User: A phenylalanine on one of the target's helices lies against both a leucine and a tyrosine of my 80-residue minibinder. The target is a cyclic-phosphate processing Receiver domain-containing protein from Deinococcus.

Target sequence: MSGWKLFVDDERDPAFLVHLRAAGERVDADGPWVVARTQSAAEALIRARGLPDVISFDHDYGPPECGDGHGLARWLVEQDLDGAVDLLQLRYQVHSRNPVGAANIRGVLDGYVAFKRRP

Starting binder: QIKRPRFINFPEDFNDKIRKYFRKVIFLALIILGSNHKKFSKDDKKDIKEAAEKFYEKYKSPLSPRFKSLIEYLLELLEQ

The predicted pose of the binder on its target:
Amino acid sequence: MSGWKLFVDDERDPAFLVHLRAAGERVDADGPWVVARTQSAAEALIRARGLPDVISFDHDYGPPECGDGHGLARWLVEQDLDGAVDLLQLRYQVHSRNPVGAANIRGVLDGYVAFKRRP
Amino acid sequence: QIKRPRFINFPEDFNDKIRKYFRKVIFLALIILGSNHKKFSKDDKKDIKEAAEKFYEKYKSPLSPRFKSLIEYLLELLEQ
């Protein structure tokens, strides 16, 4: 348990999560959040600090060199495959307004966790 | 500095095309698992299964045991 939360979004701040909760979405909006603006910044934080307790994903991080939330989700699976993290310890949510991107992030992470949980 | 994928035991002679194909196959299969399958036809699953089989048969020897276990699980799941 690292005791930190990661919010990944190229434009928005964690206050956006307060707005989503006020609008009735089931999200963890309680801070404090560490903010990453790119996929590689999020990866660097996780390498330095270990896996956060919660990741809140956006999908679109602007230009292609900044990566995307689907890419970050894939990277996390690769870290678990190599034994560097344990994704069973991770909670996550997707605050992206891109429904295809959000579904892809959830699909990768939920699919992999289902694999790990099988007897 | 650009990090190589040190966390996956790819042989050094894997080129970018093989890496890209492998990632596509594995992560499409994971999306099928996580999405409750509503959006994927029988033909989509068959295409992904065939792609995963071709990759696994050609490259299984150098892959890590955990990676092999994941691929074998996905192939089993895609058989229905």
């Amino acid at each position: 348990m690292s005791g930190w939360k990661l919010f990944v979004d190229d434009e928005r701040d964690p206050a956006f999560l307060v707005h989503l909760r006020a609008a009735g979405e089931r999200v963890d909006a309680d801070g404090p959040w560490v903010v990453a603006r790119t996929q590689s910044a999020a990866e660097a934080l996780i390498r330095a600090r270990g896996l956060p307790d919660v990741i809140s994903f956006d999908h679109d991080y602007g230009p292609p060199e900044c990566g995307d939330g689907h890419g970050l989700a894939r990277w996390l699976v690769e870290q678990d495959l190599d034994g560097a993290v344990d994704l069973l310890q991770l909670r996550y949510q997707v605050h992206s307004r891109n429904p295809v991107g959000a579904a892809n992030i959830r699909g990768v992470l939920d699919g992999y966790v289902a694999f790990k949980r099988r007897p | 500095q650009i990090k190589r994928p040190r966390f996956i035991n790819f042989p050094e002679d894997f080129n970018d095309k093989i890496r890209k194909y492998f990632r596509k196959v594995i992560f499409l299969a994971l999306i099928i698992l996580g999405s409750n399958h509503k959006k994927f036809s029988k033909d989509d699953k068959k295409d992904i299964k065939e792609a995963a089989e071709k990759f696994y048969e050609k490259y299984k020897s150098p892959l890590s045991p955990r990676f092999k276990s994941l691929i074998e699980y996905l192939l089993e799941l895609l058989e229905q």

What surrounds that residue?

Expert: That is target Phe115, on a largely helical surface with hydrophobic Val77, Leu81, Val108 and Tyr112, small Gly107 and Gly111, and several charged residues. The binder meets it mainly through helices 1 and 3. All structures and binding outcomes here are computed, not measured.

User: Binder Arg66, in helix 3, touches target Leu81 and holds target Asp80 by a salt bridge and a hydrogen bond to its backbone. Is Arg66 to Gln harmful or helpful?

Expert: Neither; it is predicted to be roughly neutral, so the starting design stays. Gln66 gives up those contacts and only grazes target Phe115. Small contact gains along helix 1 may compensate.

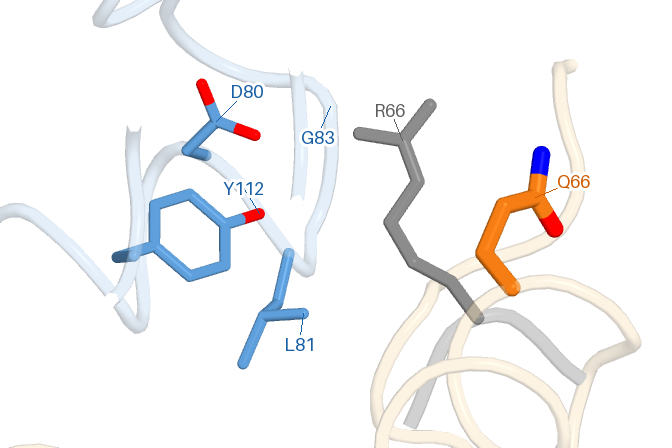
Arg66 to Gln near target Asp80 and Leu81, with the old side chain gray, the new one orange and target residues blue. These views use one predicted model apiece and draw its polar contacts as dashes; a bond that most other predictions lack is treated as absent in the text.

User: In helix 1, Ile31 meets target Asn104 and Val108, and Ser35 grazes Gly107. In helix 3, Leu70 meets target Leu81, Tyr112 and Phe115. Ile31 to Gln, Ser35 to Leu and Leu70 to Ala: gain, loss, or wash?

Expert: A predicted loss, with no reliable placement of the binder. Shortening Leu70 probably removes central hydrophobic packing, though that mutation isn't isolated.

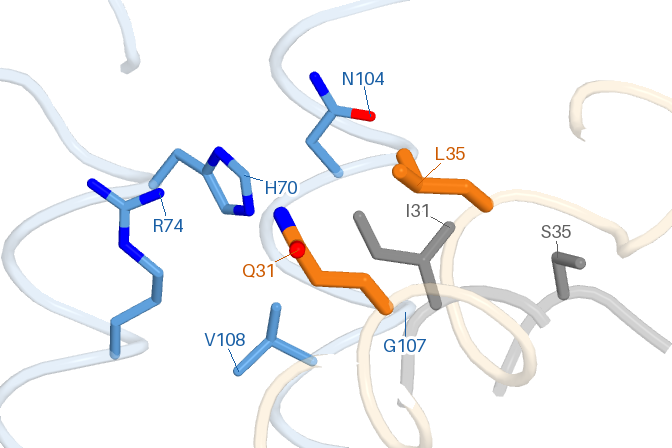
Ile31 to Gln and Ser35 to Leu near target Asn104, Gly107 and Val108.

User: Binder Lys3, in a loop, has no lasting target contact. Does Lys3 to Gln improve binding when paired with Ile31 to Ser, beside target Asn104 and Val108?

Expert: No; predicted binding is about the same, and neither is kept. Ser31 only brushes target Gly107, suggesting that isoleucine's packing is dispensable here.

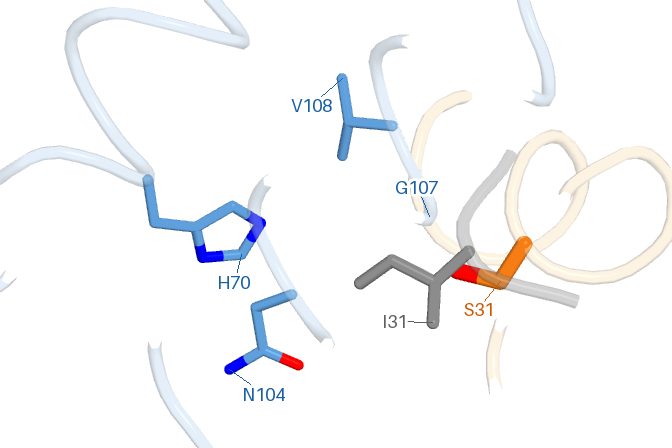
Ile31 to Ser near target Asn104, Gly107 and Val108.

User: In helix 1, Phe27 rests on target Arg74, Val77 and Val108, and Leu30 on Gly111 and Tyr112. Is Phe27 to Trp with Leu30 to Lys harmful or helpful?

Expert: Harmful, by prediction, and the binder's position becomes uncertain. Tryptophan may be too bulky, or lysine may bury a charge.

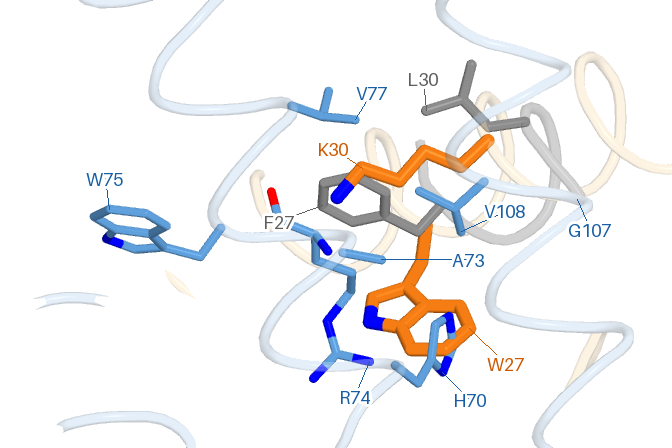
Phe27 to Trp and Leu30 to Lys, overlaid on the earlier pose, near target Arg74, Val77 and Val108.

User: Lys24 in helix 1 has no regular partner, while Phe67 in helix 3 touches target Leu81. Quick check on Lys24 to Asp with Phe67 to Tyr: gain, loss, or wash?

Expert: A predicted gain, making this the best design so far. Asp24 forms a salt bridge with target Arg74, and Tyr67 still touches Leu81. Binder Phe7 leaves target Asp82, and binder Arg66 loses its salt bridge. Reversing the charge near Arg74 plausibly helps, but either mutation could be responsible.

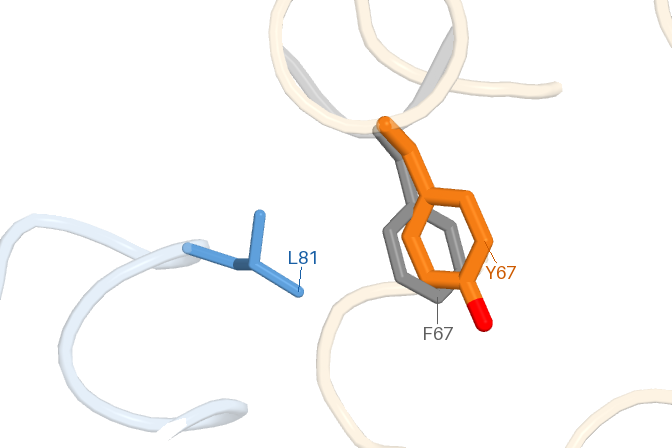
Phe67 to Tyr beside target Leu81.

User: In that design, Arg23 in helix 1 pairs with target Glu78, close to the positive Arg74. Ser69 in helix 3 touches target Phe115 and hydrogen-bonds to Arg118. Is Arg23 to Asp with Ser69 to Tyr an improvement?

Expert: No, a predicted regression, without a dependable pose. Asp23 may be repelled by Glu78, and tyrosine may not fit where serine does.

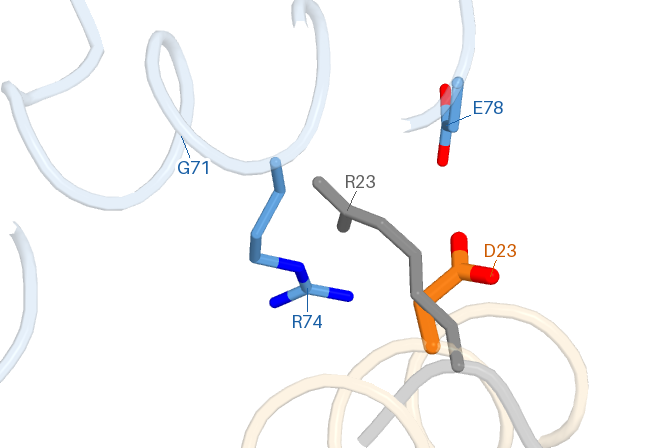
Arg23 to Asp near target Arg74 and Glu78.

User: Tyr73 in helix 3 lies against target Phe115 and Arg118, and binder Ile31 still meets Asn104 and Val108. Is Ile31 to Leu with Tyr73 to Lys harmful or helpful?

Expert: Very harmful in the prediction, which settles on no clear complex. I suspect the exchange of an aromatic ring for a positive charge beside Arg118.

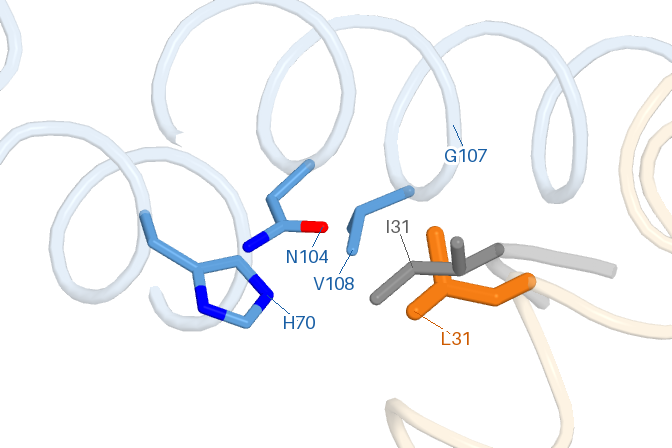
Ile31 to Leu near target Asn104 and Val108.

User: Gly34 in helix 1 skims target Gly107, Asp110 and Gly111, while binder Arg23 pairs with Glu78. Arg23 to Glu with Gly34 to Asp: gain, loss, or wash?

Expert: A large predicted loss, with no trustworthy pose. Each new carboxylate would face a target acid, Glu78 or Asp110, and Asp34 may also lack room.

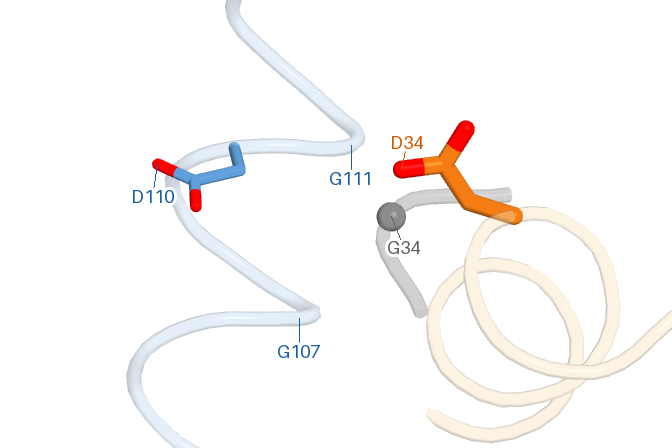
Gly34 to Asp near target Gly107, Asp110 and Gly111.

User: Does the smaller Gly34 to Ala improve binding, together with Tyr67 to Ile at the contact with target Leu81?

Expert: No, predicted binding is far worse, and the arrangement is unresolved. Even a methyl group may crowd the target's glycines, although losing the ring at binder position 67 could also explain it.

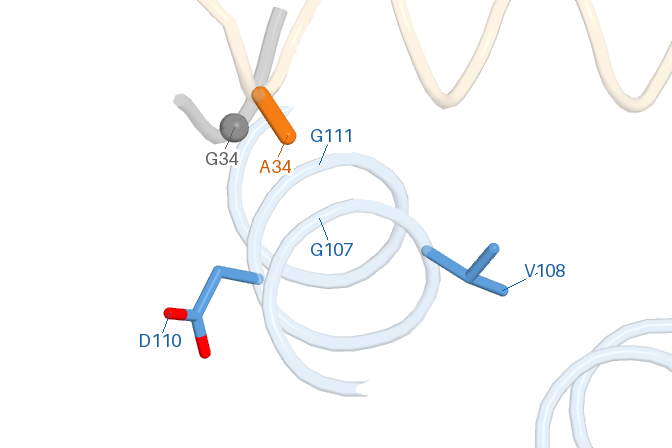
Gly34 to Ala near target Gly107 and Gly111.

User: Is Tyr73 to Lys alone, replacing the ring against target Phe115 and Arg118, harmful or helpful?

Expert: It is predicted to be very harmful, enough by itself to leave the binder without a convincing placement. Lysine probably sacrifices broad ring packing while repelling Arg118.

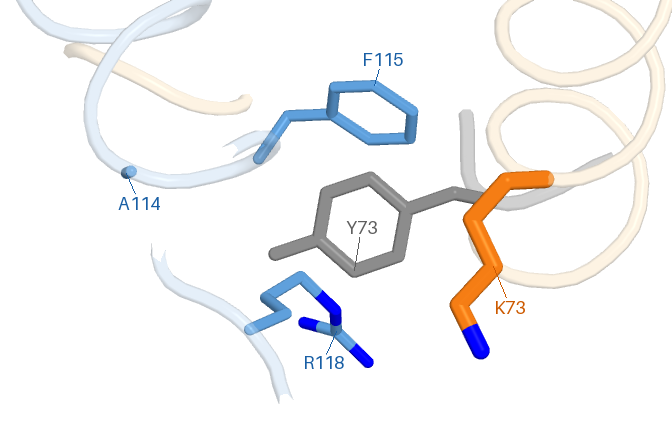
Tyr73 to Lys near target Ala114, Phe115 and Arg118.

User: Binder Arg66 touches target Leu81 and the Asp80 backbone, and binder Leu70 meets Leu81, Tyr112 and Phe115. Arg66 to Glu with Leu70 to Phe: gain, loss, or wash?

Expert: A computed loss. Phe70 keeps the same partners and Glu66 hardly reaches Leu81, but the binder shifts, costing helix 1 contacts with target Val108, Gly111 and Tyr112. The larger ring may lever it away, or Glu66 may be repelled by Asp80.

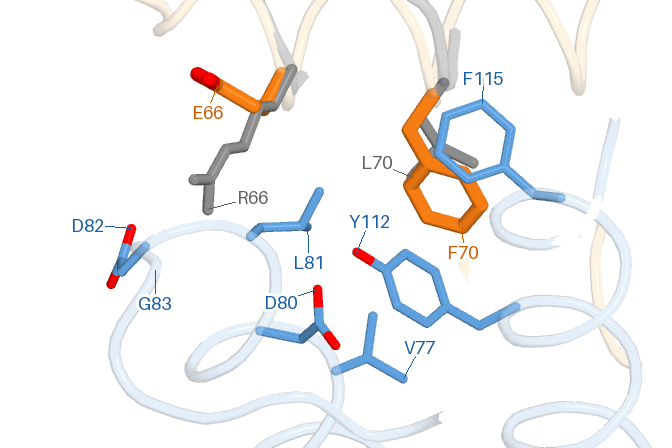
Arg66 to Glu and Leu70 to Phe near target Asp80, Leu81, Tyr112 and Phe115.

User: Binder Phe27 covers target Arg74, Val77, Glu78 and Val108, next to binder Ile31 on Asn104 and Val108. Is Phe27 to Ile with Ile31 to Leu an improvement?

Expert: No, a predicted regression, with no firm pose to explain it. Reshaping two neighbors at once may spoil their fit around Val108.

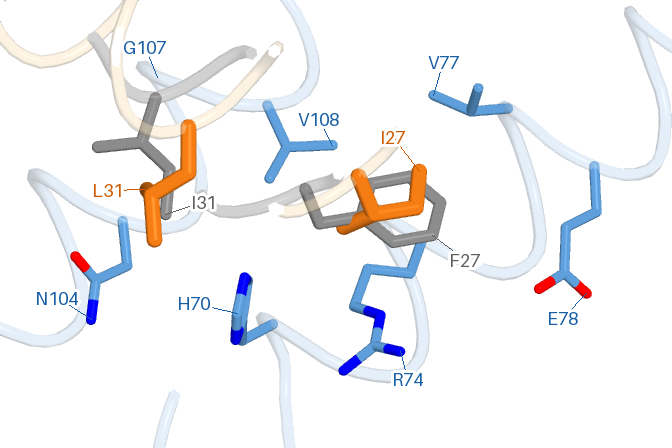
Phe27 to Ile and Ile31 to Leu near target Arg74, Val77, Asn104 and Val108.

User: Binder Leu30 touches target Gly111 and Tyr112, Ile31 touches target Asn104 and Val108, and Arg66 touches target Asp80 and Leu81. Are Leu30 to Phe, Ile31 to Tyr and Arg66 to Phe together harmful or helpful?

Expert: Harmful, as modelled, and no well-defined complex emerges. Three new rings may overfill the interface, but none can be singled out.

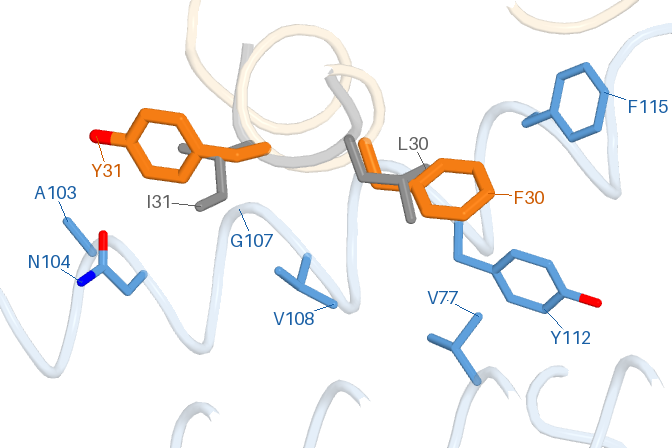
Leu30 to Phe and Ile31 to Tyr near target Asn104, Val108 and Tyr112.

User: Take Ile31 to Gln, at target Asn104 and Val108, with Tyr73 to Trp, at target Phe115 and Arg118. Gain, loss, or wash?

Expert: A predicted gain, and both join the best design so far. Gln31 retains the packing and hydrogen-bonds to target His70 and Asn104, while Trp73 keeps its partners and adds target Ala114. Binder Arg66 regains its salt bridge, though binder Leu33 leaves target Gly111. Both the amide's bonds and the broader ring may contribute.

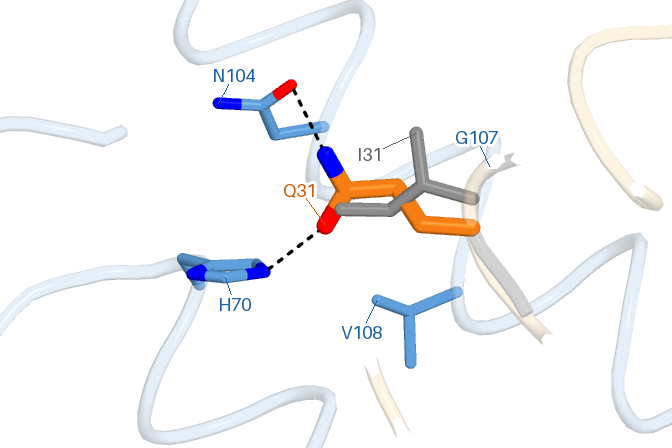
Ile31 to Gln near target His70, Asn104 and Val108.

User: Binder Ser69 now touches just target Phe115. Does Ser69 to Glu improve binding?

Expert: Yes, a predicted improvement, and it is carried forward. Glu69 stays against Phe115 and forms a salt bridge with target Arg118, the likely source of the gain. Elsewhere, binder Tyr67 gains a hydrogen bond to target Asp82, and binder Asp24 loses its bridge to Arg74.

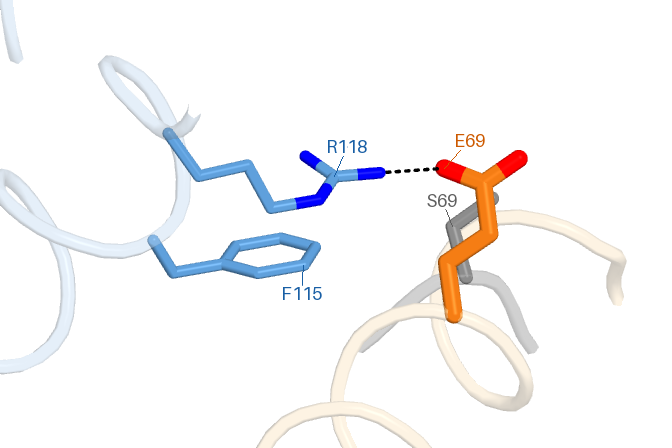
Ser69 to Glu near target Phe115 and Arg118.

User: Binder Ser35 only brushes target Gly107. Is Ser35 to Leu alone harmful or helpful?

Expert: Harmful, according to the prediction. Leu35 adds packing against target Ala103 and Gly107, so the contacts don't explain the decline.

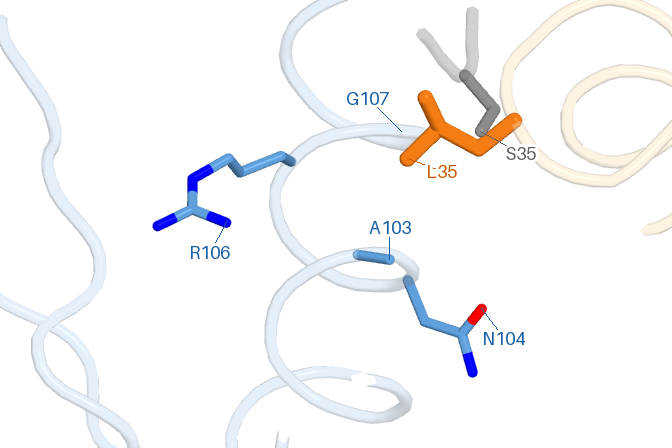
Ser35 to Leu near target Ala103 and Gly107.

User: Binder Gln31 bonds to target His70 and Asn104, and Gly34 skims target Gly107, Asp110 and Gly111. Gln31 to Asp with Gly34 to Glu: gain, loss, or wash?

Expert: A large predicted loss, leaving the pose in doubt. Glu34 may be crowded and repelled by Asp110, while the shorter Asp31 may miss glutamine's hydrogen bonds.

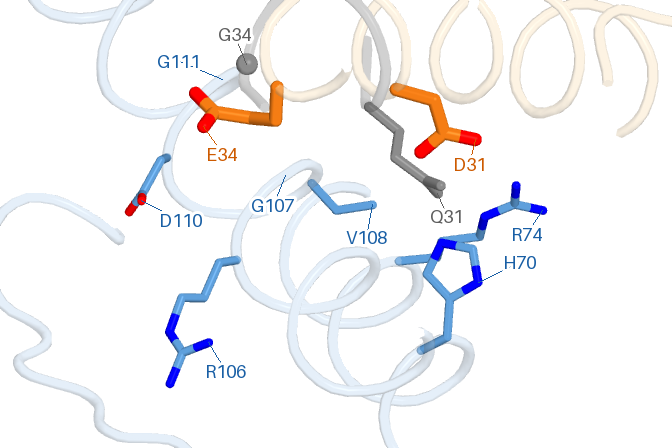
Gln31 to Asp and Gly34 to Glu near target His70, Gly107, Asp110 and Gly111.

User: Binder Phe27 covers target Arg74, Val77, Glu78 and Val108, and Ser35 grazes target Gly107. Binder Arg66 pairs with target Asp80, touches Leu81 and Phe115, and sits near Lys116. Is the mutant with Phe27 to Ile, Ser35 to Leu and Arg66 to Gln an improvement?

Expert: Yes, a predicted improvement, and it becomes the best design so far. Ile27 keeps the same partners, Leu35 meets target Ala103, and Gln66 rests on Leu81. Removing a positive charge near target Lys116 may help. Each mutation also appears in an earlier neutral or worse mutant, so their value seems to depend on context.

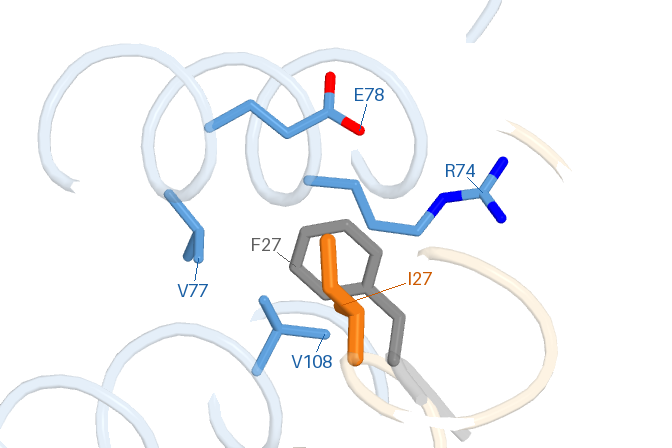
Phe27 to Ile near target Arg74, Val77, Glu78 and Val108.

User: Binder Lys20, in helix 1, makes no persistent target contact. Is Lys20 to Gln harmful or helpful?

Expert: Very harmful, by prediction. Gln20 has no steady partner either, but binder Arg23 loses its packing on target Arg74, as does binder Ile27 on target Glu78. These small changes don't account for so large a drop.

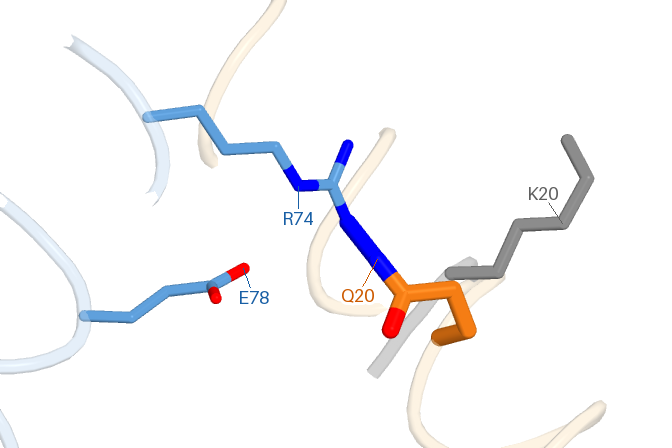
Lys20 to Gln with target Arg74 and Glu78.

User: Which design is best overall?

Expert: The one carrying Lys24 to Asp, Phe27 to Ile, Ile31 to Gln, Ser35 to Leu, Arg66 to Gln, Phe67 to Tyr, Ser69 to Glu and Tyr73 to Trp. Its predicted binding is far better than the starting design's, and its interface is modelled with confidence.

Final binder: QIKRPRFINFPEDFNDKIRKYFRDVIILALQILGLNHKKFSKDDKKDIKEAAEKFYEKYKSPLSPQYKELIEWLLELLEQ

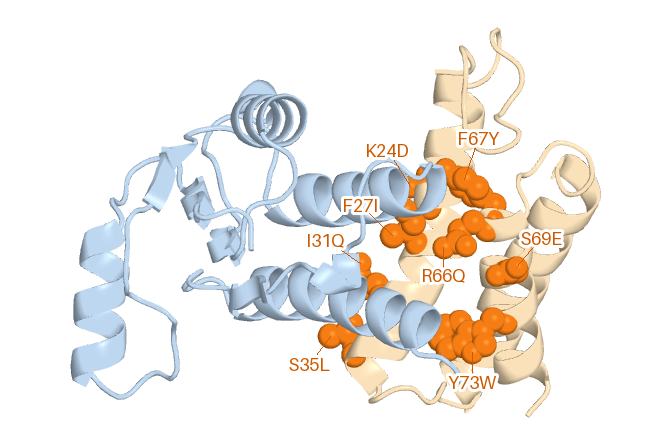
The whole final complex, with the target pale blue, the binder pale orange and side chains that differ from the start as orange spheres.

User: What does this target want from a binder?

Expert: On helix 3, the predictions favor an aromatic residue at position 73 against target Phe115 and Arg118, and glutamate at 69 to pair with that arginine. Single mutations support both. Leucine at 70 and tyrosine at 67 cover target Leu81, with the tyrosine also bonding to Asp82.

On helix 1, they favor moderately sized hydrophobic residues at 27 and 30, over target Val77, Val108, Gly111 and Tyr112, and glutamine at 31 to bond with target His70 and Asn104. Binder Arg19 and Arg23 supply positive partners for target Asp82 and Glu78, and binder Lys20 is worth keeping despite its lack of steady contact.

The predictions argue against lysine at binder position 73. Less certainly, because these mutations come with others, they also disfavor acids at 23, anything larger than glycine at 34, and replacing the leucines at 30 and 70.